The binder in this example, an antibody Fv made of a VH and a VL domain, covers a mostly helical face of a hemerythrin domain-containing protein from an unclassified Nocardioides species. Every structure here is a computer model, and every verdict on binding is computed from such models, not measured. Residues are numbered sequentially along each chain as shown.

The target sequence, which may be one domain of the protein: MNEAPRDTTLAATTPMEALEREHQEVDAGLEYFVAHGIAGAPQLRTALAALRRHIFVEEECLFPMLQDPALRMPLFVMLTEHRDLWRTMEEIDAALDGEGSSDRLQALGRTLLAQLDRHNSKEEPIIYAHAATSLPPEAAASLTETIATIEVPAGWSPATDD

The starting design, VH then VL: VH: EVQLVESGPGLVKPSETLSLTCTVSRFSIRRLYWTWIRQPPGKGLEWIGGINSVGITSYSSWAKSRVTISVDTSKNQFSLKLSSVTAADTAVYYCARLGPIDGYYIWQFALWGQGTLVTVSS VL: DIQMTQSPSSLSASVGDRVTITCQSIKSISFNSLGWYQQKPGKAPKLLIYEASSLQSGVPSRFSGSGSGTDFTLTISSLQPEDFATYYCAGIDFNTGRATFGQGTKVEIK

Computed backbone of the complex, before any changes:
């Protein structure tokens, strides 16, 4: 048995690795829904809840700690894309609650996946890579606890342009 | 349909400040990235700079010392000031917006104003 | 800043010709943040291609883009009368928000 790698790997997960894992889990849930249609609605709902919480953690916990001027434009782009993701999730919720067709719901799921691909492909190598080297150990530990425990306040949403 | 319209004086004297405004209709300037691009007669396009809704600016290397871009959210406008102009600053000035394309924020100038000619002459 | 070199600066072609225009950057263009624009006299530029190879809605399929990193190409597979114009590439740096246009390629009727 190869004992050290399994336990050490799980215990040493960084906050950035945890956030990247959340990206993969959201993608998997959406892909399941797109592949299985309405039978995958529970996985879709779970993915949407996870994505909303993920955005909340980034905007209220991670991004405020990133003060390097070199990140100003990248962070602005991330915030802009979070608003687009949120809007698409609201359309999905409306389609789930209303008379939306299965075809429209599937198209929205594919749209959200494409939005996430563009978003995550920039966020991981720029924002997460920078944070992984620049956050003090105490801040990283606090973020890890936050990722594990924080609840999204009722009524929270990404900042509006008003 | 979202529209961008440049306005300002068409004639500016050398050494004075060129001042232009871009008015945005049917879209809130409180989002996205808003830019100025110019084109001297018979020459190519030249990016000047941009500003987001919270006032973060980016300028081309030549523009830093002479250019100020600002936003007025109450009027849904953004503006360009270019100081100490010379004849070399004679150009058509365009305002433009990055994205969106098909619901995605895409890094390209998807929307342009029609442009306004500014002549620098005595 | 991104520096873009576009080639050729001008060309003459006939209707039906295949036209190829290249754009080179000194720095690699991250996230395929490279676009192609068409400009006719007295008009604002029009976006044709984004993300190096994606066709903008309403643009004819005879236009195509390819390339990545530092080398990019715009191809018009069969030149039409309305395609006589000047073409620009533009690279945008995600990290700084700075952009640079190539110097342009004028496509003229032979």
């Amino acid at each position: 048995m190869n004992e050290a790698p399994r336990d050490t790997t799980l215990a040493a997960t960084t906050p950035m690795e945890a956030l990247e894992r959340e990206h993969q889990e959201v993608d998997a849930g959406l892909e399941y829904f797109v592949a299985h249609g309405i039978a995958g609605a529970p996985q879709l709902r779970t993915a949407l809840a996870a994505l909303r919480r993920h955005i909340f953690v980034e905007e209220e916990c991670l991004f405020p700690m990133l003060q390097d001027p070199a990140l100003r434009m990248p962070l602005f782009v991330m915030l802009t894309e979070h608003r687009d993701l949120w809007r698409t999730m609201e359309e999905i919720d409306a389609a789930l609650d209303g008379e939306g067709s299965s075809d429209r719901l599937q198209a929205l799921g594919r749209t959200l996946l494409a939005q996430l691909d563009r978003h995550n492909s920039k966020e991981e190598p720029i924002i997460y890579a920078h944070a992984a080297t620049s956050l003090p150990p105490e801040a990283a530990a606090s973020l890890t606890e936050t990722i594990a425990t924080i609840e999204v306040p009722a009524g929270w949403s990404p900042a509006t342009d008003d | 349909e979202v529209q961008l319209v440049e306005s300002g004086p068409g004639l500016v004297k050398p050494s004075e400040t060129l001042s232009l405004t871009c008015t945005v209709s049917r879209f809130s300037i409180r989002r996205l990235y808003w830019t100025w691009i110019r084109q001297p007669p018979g020459k190519g396009l030249e990016w000047i700079g941009g500003i987001n809704s919270v006032g973060i600016t980016s300028y081309s290397s030549w523009a830093k010392s002479r250019v100020t871009i600002s936003v007025d959210t109450s009027k849904n406008q953004f503006s360009l000031k270019l100081s100490s102009v010379t004849a070399a600053d004679t150009a058509v000035y365009y305002c433009a917006r990055l994205g969106p394309i098909d619901g995605y924020y895409i890094w390209q100038f998807a929307l342009w104003g029609q442009g306004t000619l500014v002549t620098v002459s005595s | 800043d991104i520096q873009m070199t576009q080639s050729p600066s001008s060309l003459s072609a006939s209707v039906g010709d295949r036209v190829t225009i290249t754009c080179q950057s000194i720095k690699s263009i991250s996230f395929n943040s490279l676009g192609w624009y068409q400009q006719k006299p007295g008009k604002a530029p029009k976006l044709l291609i984004y993300e190096a190879s994606s066709l903008q809605s309403g643009v004819p399929s005879r236009f195509s883009g390819s390339g990545s990193g530092t080398d990019f190409t715009l191809t018009i597979s069969s030149l039409q009368p309305e395609d006589f114009a000047t073409y620009y590439c533009a690279g945008i740096d995600f990290n700084t928000g700075r952009a640079t246009f190539g110097q342009g390629t004028k496509v003229e009727i032979k």

The covered surface has three characters. Its middle is greasy, with target residues Met73, Pro74, Phe76 and Val77 on one helix and Ile126 nearby. Around this lie charges of both signs: Arg72, Arg87, Arg118 and Lys122 are basic, Glu81 and Asp84 acidic. At one edge, a loop brings up Asp161 and Asp162. In the starting model, VH Arg30 and Arg31 sit by the loop aspartates, VH Tyr33, Asn52 and Ile56 lie over the Arg72 to Phe76 stretch, and the long CDR-H3 reaches Glu81, Gln115 and Arg118. From VL, Phe31 covers Ser121 to Ile126, Glu51 forms a salt bridge with Arg118, and Phe94 rests on the greasy middle.

The first substitution is VL Phe94 to Leu, in CDR-L3. Phe94 lies against Pro74, Val77, Lys122 and Ile126 of the target. Predicted engagement of the target by the Phe94 to Leu variant intensifies strongly, and Leu94 is carried forward. The new side chain keeps only Val77 as a clear partner, and VH Tyr104 loses its contact with Ala114. A smaller aliphatic group still suits a greasy surface, but the contact list has shortened, so it does not explain the size of the gain.

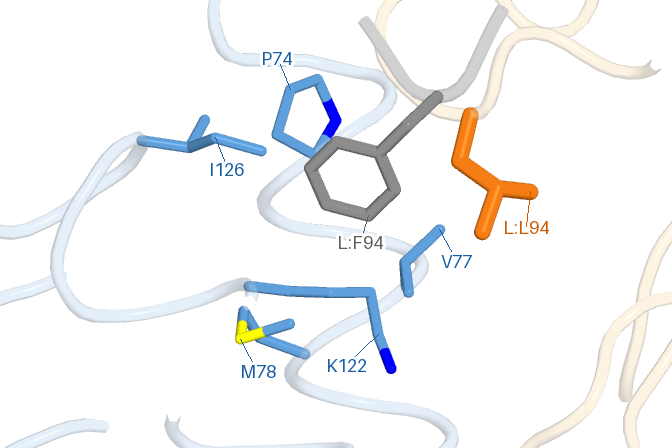
VL Phe94 to Leu beside target residues Pro74, Val77, Met78, Lys122 and Ile126, with the old side chain in gray, the new one in orange and the target in blue. These views use one predicted model apiece and draw its polar contacts as dashes; the text counts only contacts that most of the models share.

The next design changes the neighboring residue, VL Asn95 to Tyr. Asn95 makes only marginal contact with Ala70, Met73, Pro74 and Ile126. Computationally, the binder carrying this substitution binds much less favorably than the working design, which therefore keeps Asn95. Yet the tyrosine packs more firmly than asparagine did, against Pro74 and Ile126. Added contact does not always mean better predicted binding, and nothing in these contacts accounts for the loss.

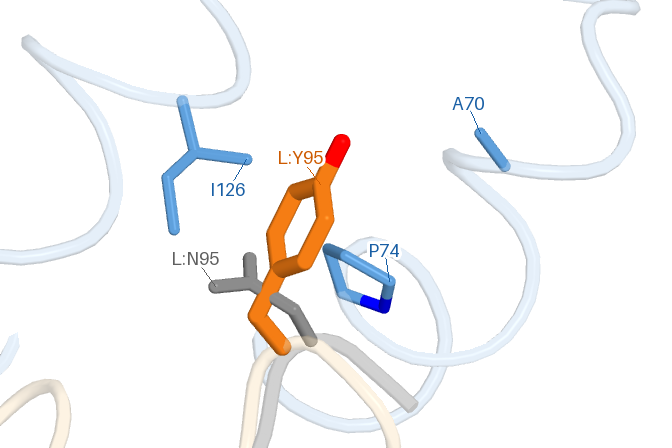
VL Asn95 to Tyr, near target residues Ala70, Pro74 and Ile126.

Three substitutions now arrive together: VH Tyr104 to Phe and Tyr105 to Leu, both in CDR-H3, and VL Asn95 to Tyr once more. Tyr104 grazes Thr111 and Arg118. Tyr105 is busier, packing on Glu81, Asp84, Leu85, Gln115 and His119 while its side chain hydrogen-bonds to the backbone of Glu81 and Leu85. Asn95 is still at the margin. The triple variant is flagged as probably tighter than the working design, and all three changes are kept. Leu105 retains the packing on Glu81, Asp84, Leu85 and Gln115 without the side-chain hydrogen bonds, Phe104 gains a hydrogen bond from its own backbone to Arg118, and Tyr95 packs on Ile126. One possible reading is that an aliphatic residue suits the 105 site, but the three changes cannot be separated here. Tyr95, unfavorable when added alone, is at least compatible with this combination.

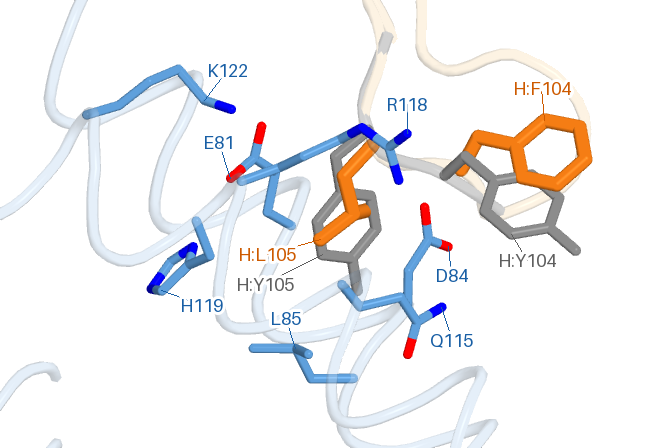
VH Tyr105 to Leu and Tyr104 to Phe, with target residues Glu81, Asp84, Leu85, Gln115, Arg118, His119 and Lys122.

A finer test of the same site follows, VH Leu105 to Ile. Leu105 packs on Glu81, Asp84, Leu85 and Gln115. In silico, the variant's affinity declines relative to the working design, and Leu105 stays. Isoleucine reaches only Glu81 and Asp84. Elsewhere, VH Arg31 gains a salt bridge with Asp162 and Phe104 packs on Gln115, while backbone hydrogen bonds from Arg31 to Asp161, Gly103 to Gln115 and Phe104 to Arg118 disappear. Since the two side chains match in size and polarity, the difference probably lies in their shape.

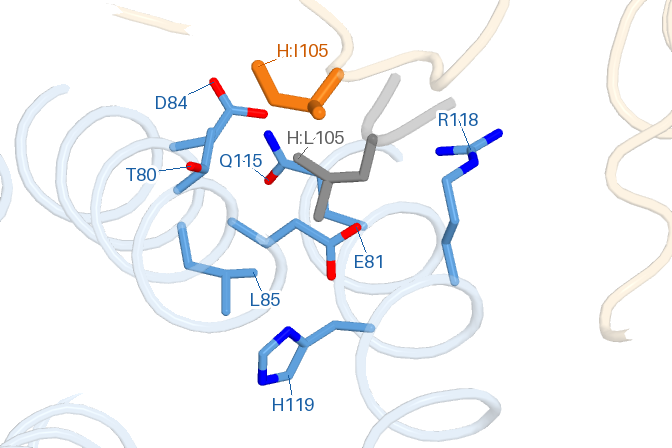
VH Leu105 to Ile, facing target residues Thr80, Glu81, Asp84, Leu85, Gln115, Arg118 and His119.

The next substitution moves to CDR-L1, with VL Phe31 to Pro. Phe31 packs on Ser121, Lys122 and Ile126. Predicted engagement of the target by this variant wanes severely, and Phe31 is retained. The model no longer settles on a trustworthy placement of the binder, so there are no new contacts to interpret. Proline is smaller and lacks the aromatic ring, which plausibly leaves this end of the surface poorly covered.

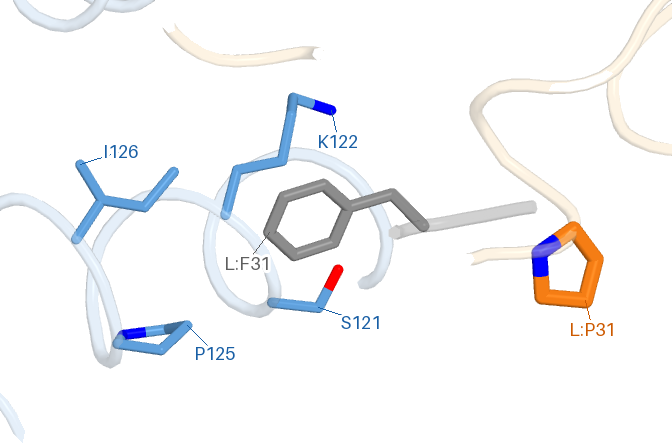
VL Phe31 to Pro, laid onto the earlier design's pose, near target residues Ser121, Lys122, Pro125 and Ile126.

In CDR-H2, VH Ile56 is changed to Leu. Ile56 packs on Arg72 and Met73. Computationally, the binder carrying Leu56 binds more favorably than the working design, and the substitution is carried forward. Leu56 keeps both partners and adds Phe76, while VH Arg31 gives up its backbone hydrogen bond to Asp161. The extra greasy contact with Phe76 is a likely contributor.

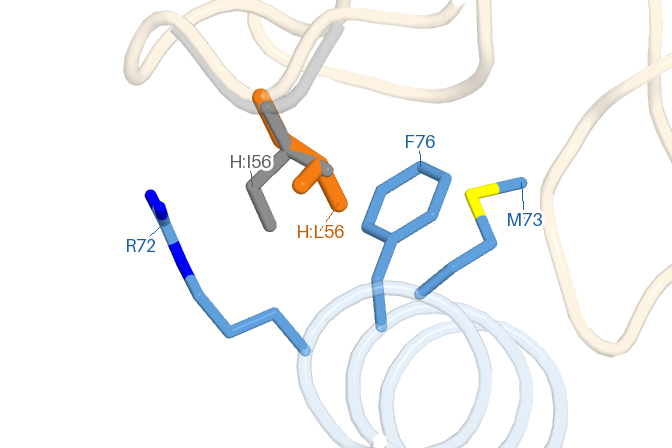
VH Ile56 to Leu, over target residues Arg72, Met73 and Phe76.

At the loop edge, the next design carries VH Arg30 to Gln, in CDR-H1. Arg30 packs on Asp161. The variant is flagged as probably indistinguishable from the working design, which continues with Arg30. Gln30 still packs on Asp161, and its backbone forms a hydrogen bond with the backbone of Asp162. The arginine's positive charge would be expected to suit two aspartates, but the prediction suggests that it is not essential here, perhaps because the packing survives without it.

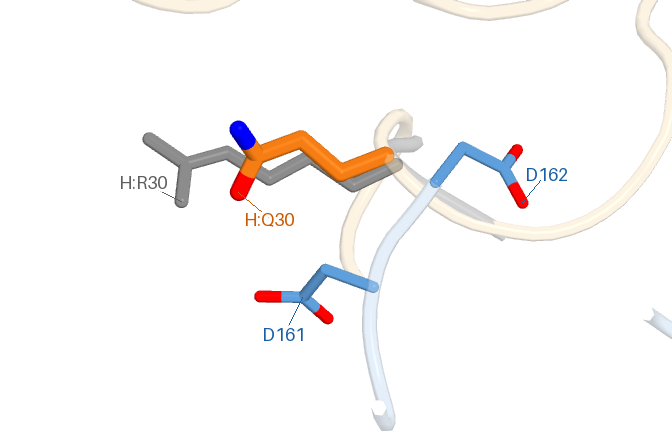
VH Arg30 to Gln, beside target residues Asp161 and Asp162.

A charge is introduced instead in CDR-H2, with VH Asn52 to Lys. Asn52 packs on Phe76. In silico, the variant's affinity declines sharply relative to the working design, and Asn52 remains. Lys52 still packs on Phe76 and even forms a salt bridge with Asp161, a sensible pairing of opposite charges. The listed contacts therefore do not explain the loss; they show only that a new salt bridge is no guarantee of a better prediction.

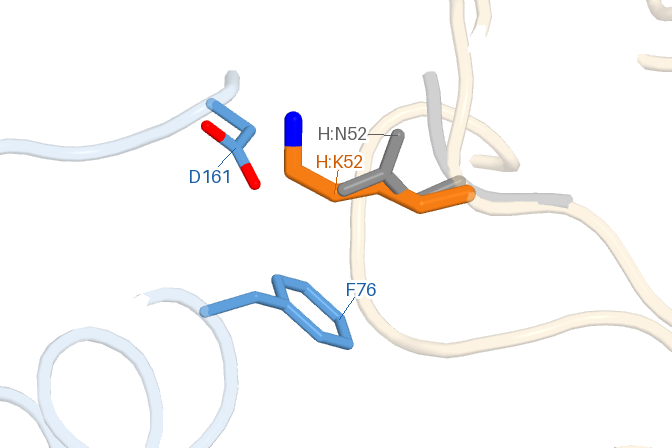
VH Asn52 to Lys, near target residues Phe76 and Asp161.

VH Leu105 to Ile is now tried again, this time with Leu56 in place. Leu105 still packs on Glu81, Asp84, Leu85 and Gln115. Predicted engagement of the target by the Leu105 to Ile variant wanes severely, and leucine is kept. Isoleucine holds on to Asp84 alone. Phe104 gains packing on Ala114, Gln115 and Arg118, but Tyr33 and Leu56 both lose Phe76, and Pro100 loses Thr80. Side-chain shape again seems the likeliest cause, as the two residues are otherwise so alike.

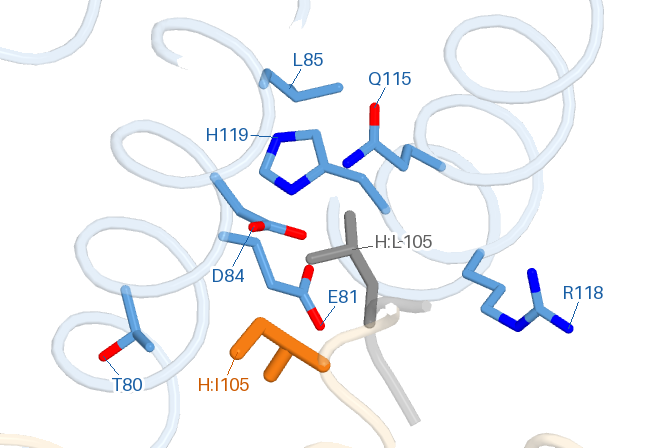
VH Leu105 to Ile in the design carrying Leu56, with target residues Thr80, Glu81, Asp84, Leu85, Gln115, Arg118 and His119.

One position earlier in CDR-H3, VH Phe104 is changed to Tyr, restoring the starting residue. Phe104 contributes a hydrogen bond from its backbone to Arg118. Computationally, the binder carrying Tyr104 binds comparably to the working design, which goes on with Phe104. The backbone hydrogen bond persists, and the tyrosine also packs on Thr111. Because the main interaction comes from the backbone, the site probably has little preference between these two aromatic side chains.

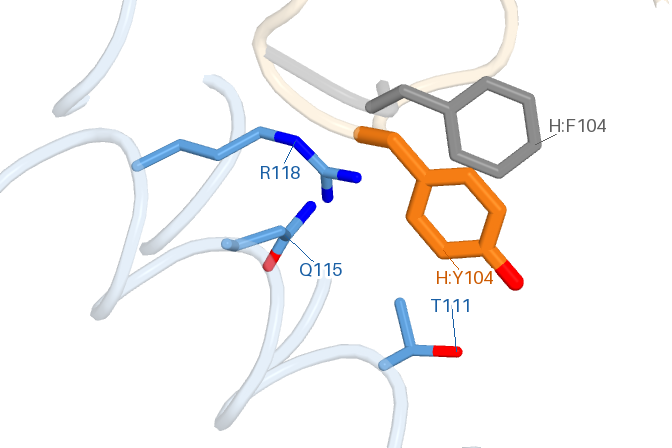
VH Phe104 to Tyr, near target residues Thr111, Gln115 and Arg118.

A very small substitution comes next in CDR-L3, VL Gly97 to Ala. Gly97 lightly brushes Met73. The variant is flagged as probably looser than the working design, so the glycine stays. Ala97 now packs on Met73, but VH Leu56 loses Phe76 and VL Leu94 loses Val77. The added methyl group may crowd this part of the interface, at the expense of its neighbors.

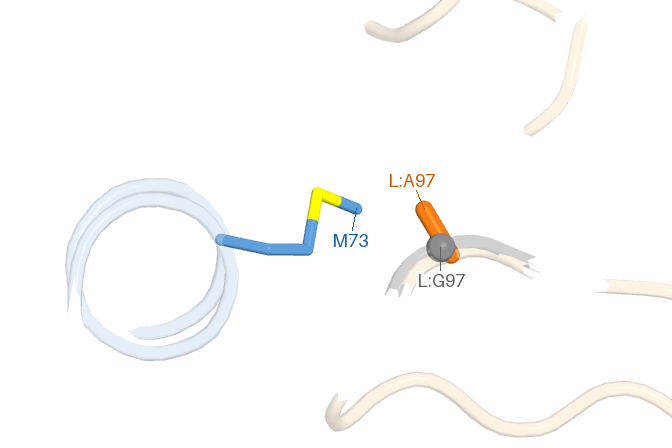
VL Gly97 to Ala, against target residue Met73.

Another triple design combines VH Arg30 to His, VH Leu105 to Arg and VL Tyr95 to Leu. Arg30 packs on Asp161, Leu105 on its usual Glu81, Asp84, Leu85 and Gln115, and Tyr95 on Ile126. In silico, the triple variant's affinity declines sharply relative to the working design, and none of the three is adopted. His30 and Leu95 keep the partners of the residues they replace. Arg105 packs on Glu81, Asp84 and Gln115 and forms a salt bridge with Asp84, but loses Leu85. Further off, Phe104 loses its backbone hydrogen bond to Arg118, Phe31 its contact with Ser121, and Leu94 its contact with Val77. Exchanging a greasy side chain for a charged one at 105 may contribute, though the blame cannot be divided among the three.

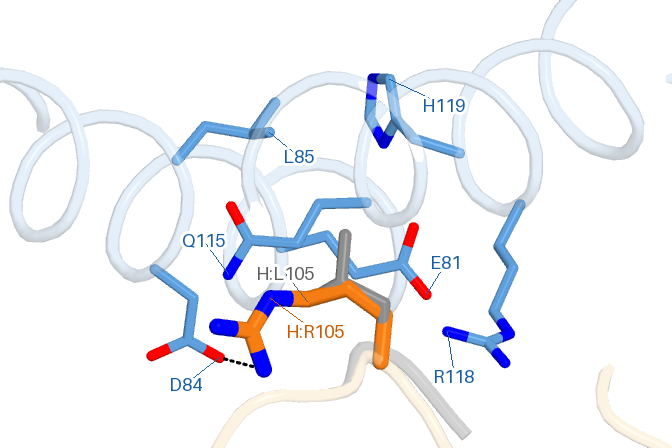
VH Leu105 to Arg, from the triple design, with target residues Glu81, Asp84, Leu85, Gln115, Arg118 and His119.

The polarity of the CDR-L3 site is tested by VL Leu94 to Gln. Leu94 packs on Val77 and Lys122. Predicted engagement of the target by this variant wanes severely, and Leu94 remains. Gln94 merely skims Met73 and Lys122. Contacts also vanish between Leu56 and Phe76, Leu105 and Leu85, and Phe31 and Ser121. A polar amide is a poor match for the greasy surface around Val77, which probably accounts for part of the loss.

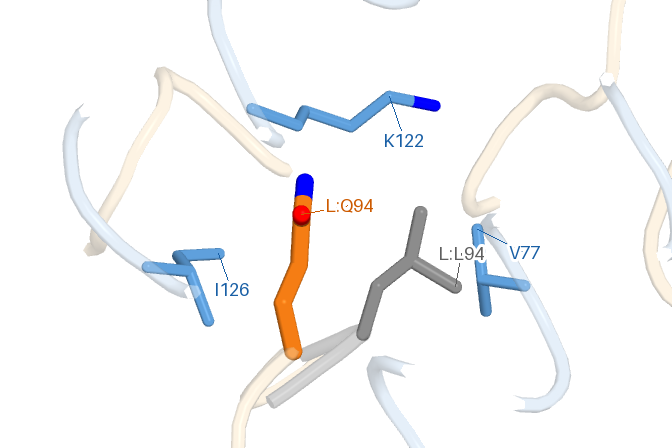
VL Leu94 to Gln, facing target residues Val77, Lys122 and Ile126.

A similar question is put to CDR-H2 by VH Leu56 to His. Leu56 packs on Arg72, Met73 and Phe76. Computationally, the binder carrying His56 binds less favorably than the working design, which keeps leucine. His56 touches only Arg72, and Tyr33 loses Phe76 as well. The more polar ring is probably less at home than leucine beside Met73 and Phe76.

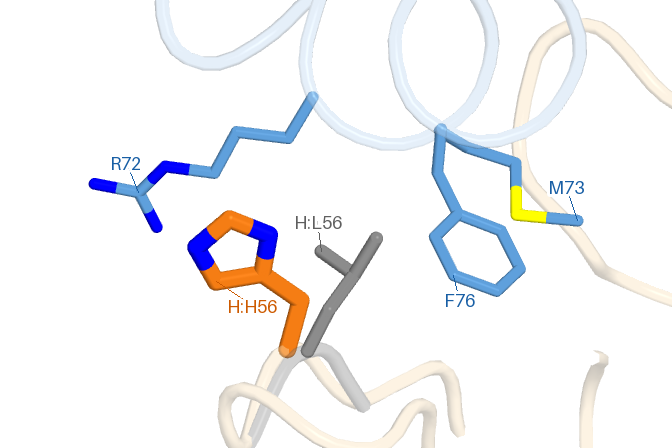
VH Leu56 to His, over target residues Arg72, Met73 and Phe76.

Three more changes come together: VH Leu105 to Gln, VL Phe31 to Tyr and VL Leu94 to Ile. Leu105 has its four familiar partners, Phe31 packs on Ser121, Lys122, Pro125 and Ile126, and Leu94 packs on Val77 and Lys122. This variant is flagged as probably much looser than the working design, and all three changes are dropped. Gln105 packs on Glu81 and Gln115, with a side-chain hydrogen bond to the backbone of Glu81 and a backbone hydrogen bond to Lys122. Tyr31 has no lasting partner on the target, Ile94 keeps only Val77, and Tyr95 picks up Lys122. The lost coverage by residue 31 may matter, but the individual effects remain entangled.

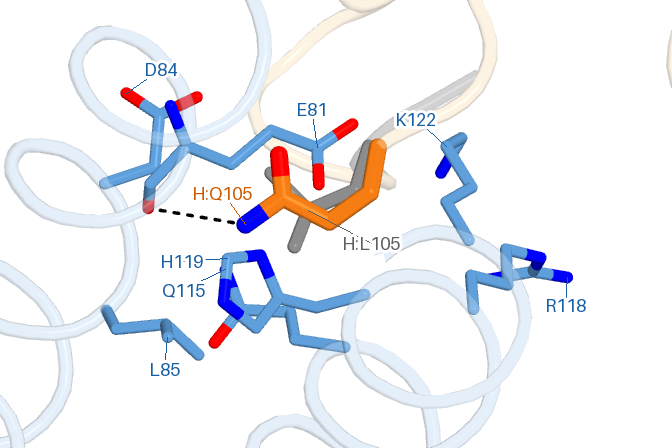
VH Leu105 to Gln, from the triple design, with target residues Glu81, Asp84, Leu85, Gln115, Arg118, His119 and Lys122.

The next design is confined to VH and combines Tyr33 to Arg, Leu56 to Phe and Leu105 to Tyr. Tyr33 packs on Met73 and Phe76, Leu56 on those two plus Arg72, and Leu105 on Glu81, Asp84, Leu85 and Gln115. In silico, the variant's affinity declines sharply relative to the working design, and the three substitutions are set aside. The model places the binder differently on the target. Arg33 grazes Pro64, Phe56 grazes Ser142, and Tyr105 packs on Arg72 and makes a backbone hydrogen bond to Gln67. With the whole pose shifted, these contacts say little about any single change.

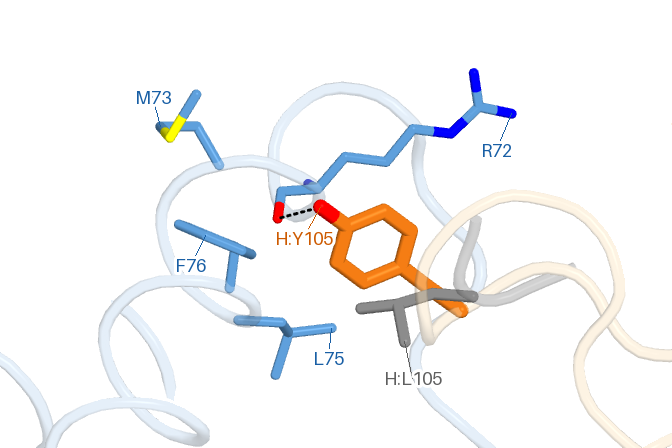
VH Leu105 to Tyr, with the old binder laid onto the new pose, near target residues Arg72, Met73, Leu75 and Phe76.

The last substitution is VH Tyr33 to His, in CDR-H1. Tyr33 packs on Met73 and Phe76. Predicted engagement of the target by this variant wanes severely, and Tyr33 stays. His33 keeps Met73 but loses Phe76, and Leu56 loses Phe76 too. A smaller, more polar ring probably covers this greasy pair less well.

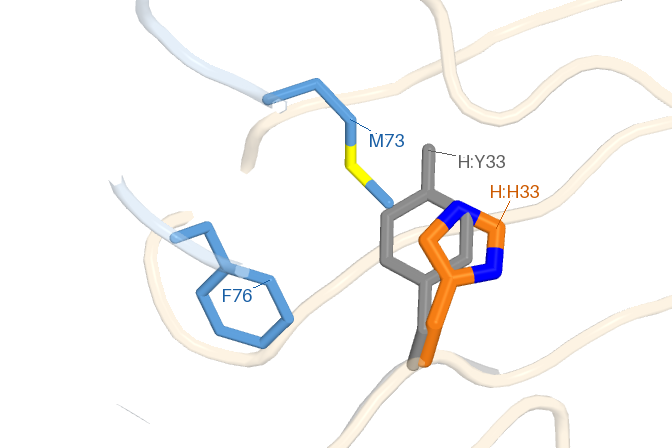
VH Tyr33 to His, over target residues Met73 and Phe76.

The best design overall is thus the one completed by Ile56 to Leu. It differs from the start by VH Ile56 to Leu, Tyr104 to Phe and Tyr105 to Leu, and by VL Phe94 to Leu and Asn95 to Tyr, and its predicted binding is far better than that of the start.

The final design, VH then VL: VH: EVQLVESGPGLVKPSETLSLTCTVSRFSIRRLYWTWIRQPPGKGLEWIGGINSVGLTSYSSWAKSRVTISVDTSKNQFSLKLSSVTAADTAVYYCARLGPIDGFLIWQFALWGQGTLVTVSS VL: DIQMTQSPSSLSASVGDRVTITCQSIKSISFNSLGWYQQKPGKAPKLLIYEASSLQSGVPSRFSGSGSGTDFTLTISSLQPEDFATYYCAGIDLYTGRATFGQGTKVEIK

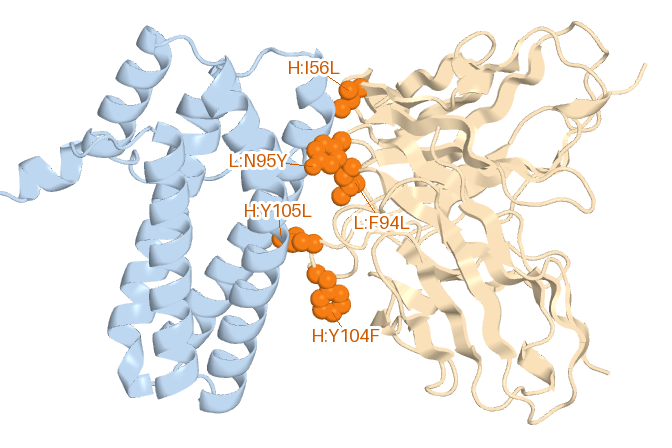
The whole final complex, with the target in pale blue, the binder in pale orange and the side chains that differ from the start as orange spheres.

What this target wants from a binder, as far as the predictions can say, is a well-fitted greasy center. They favor leucine at three positions: VL 94 over Val77 and Lys122, VH 56 over Arg72, Met73 and Phe76, and VH 105 against Glu81, Asp84, Leu85 and Gln115. At 94, leucine is preferred to both phenylalanine and glutamine; at 56, to isoleucine and histidine; at 105, to isoleucine in two settings. Arginine, glutamine and tyrosine at 105 appear only in unfavorable combinations, so the case against each is weaker. The predictions also favor an aromatic residue at VH 33, where tyrosine outdoes histidine, and phenylalanine at VL 31, where proline is strongly disfavored and tyrosine is seen only in a poor combination.

Asn52 in VH and Gly97 in VL are best left alone, since lysine and alanine there are predicted to weaken binding. VH 30 seems to accept arginine or glutamine, and VH 104 phenylalanine or tyrosine. VL 95 depends on its surroundings: tyrosine is unfavorable alone but belongs to a favorable trio. VL Glu51, which pairs with Arg118, is never varied, so its importance remains open. Above all, the predictions advise against putting polar side chains over Met73, Phe76 and Val77, and against trusting a new salt bridge or a longer list of contacts to improve binding by itself.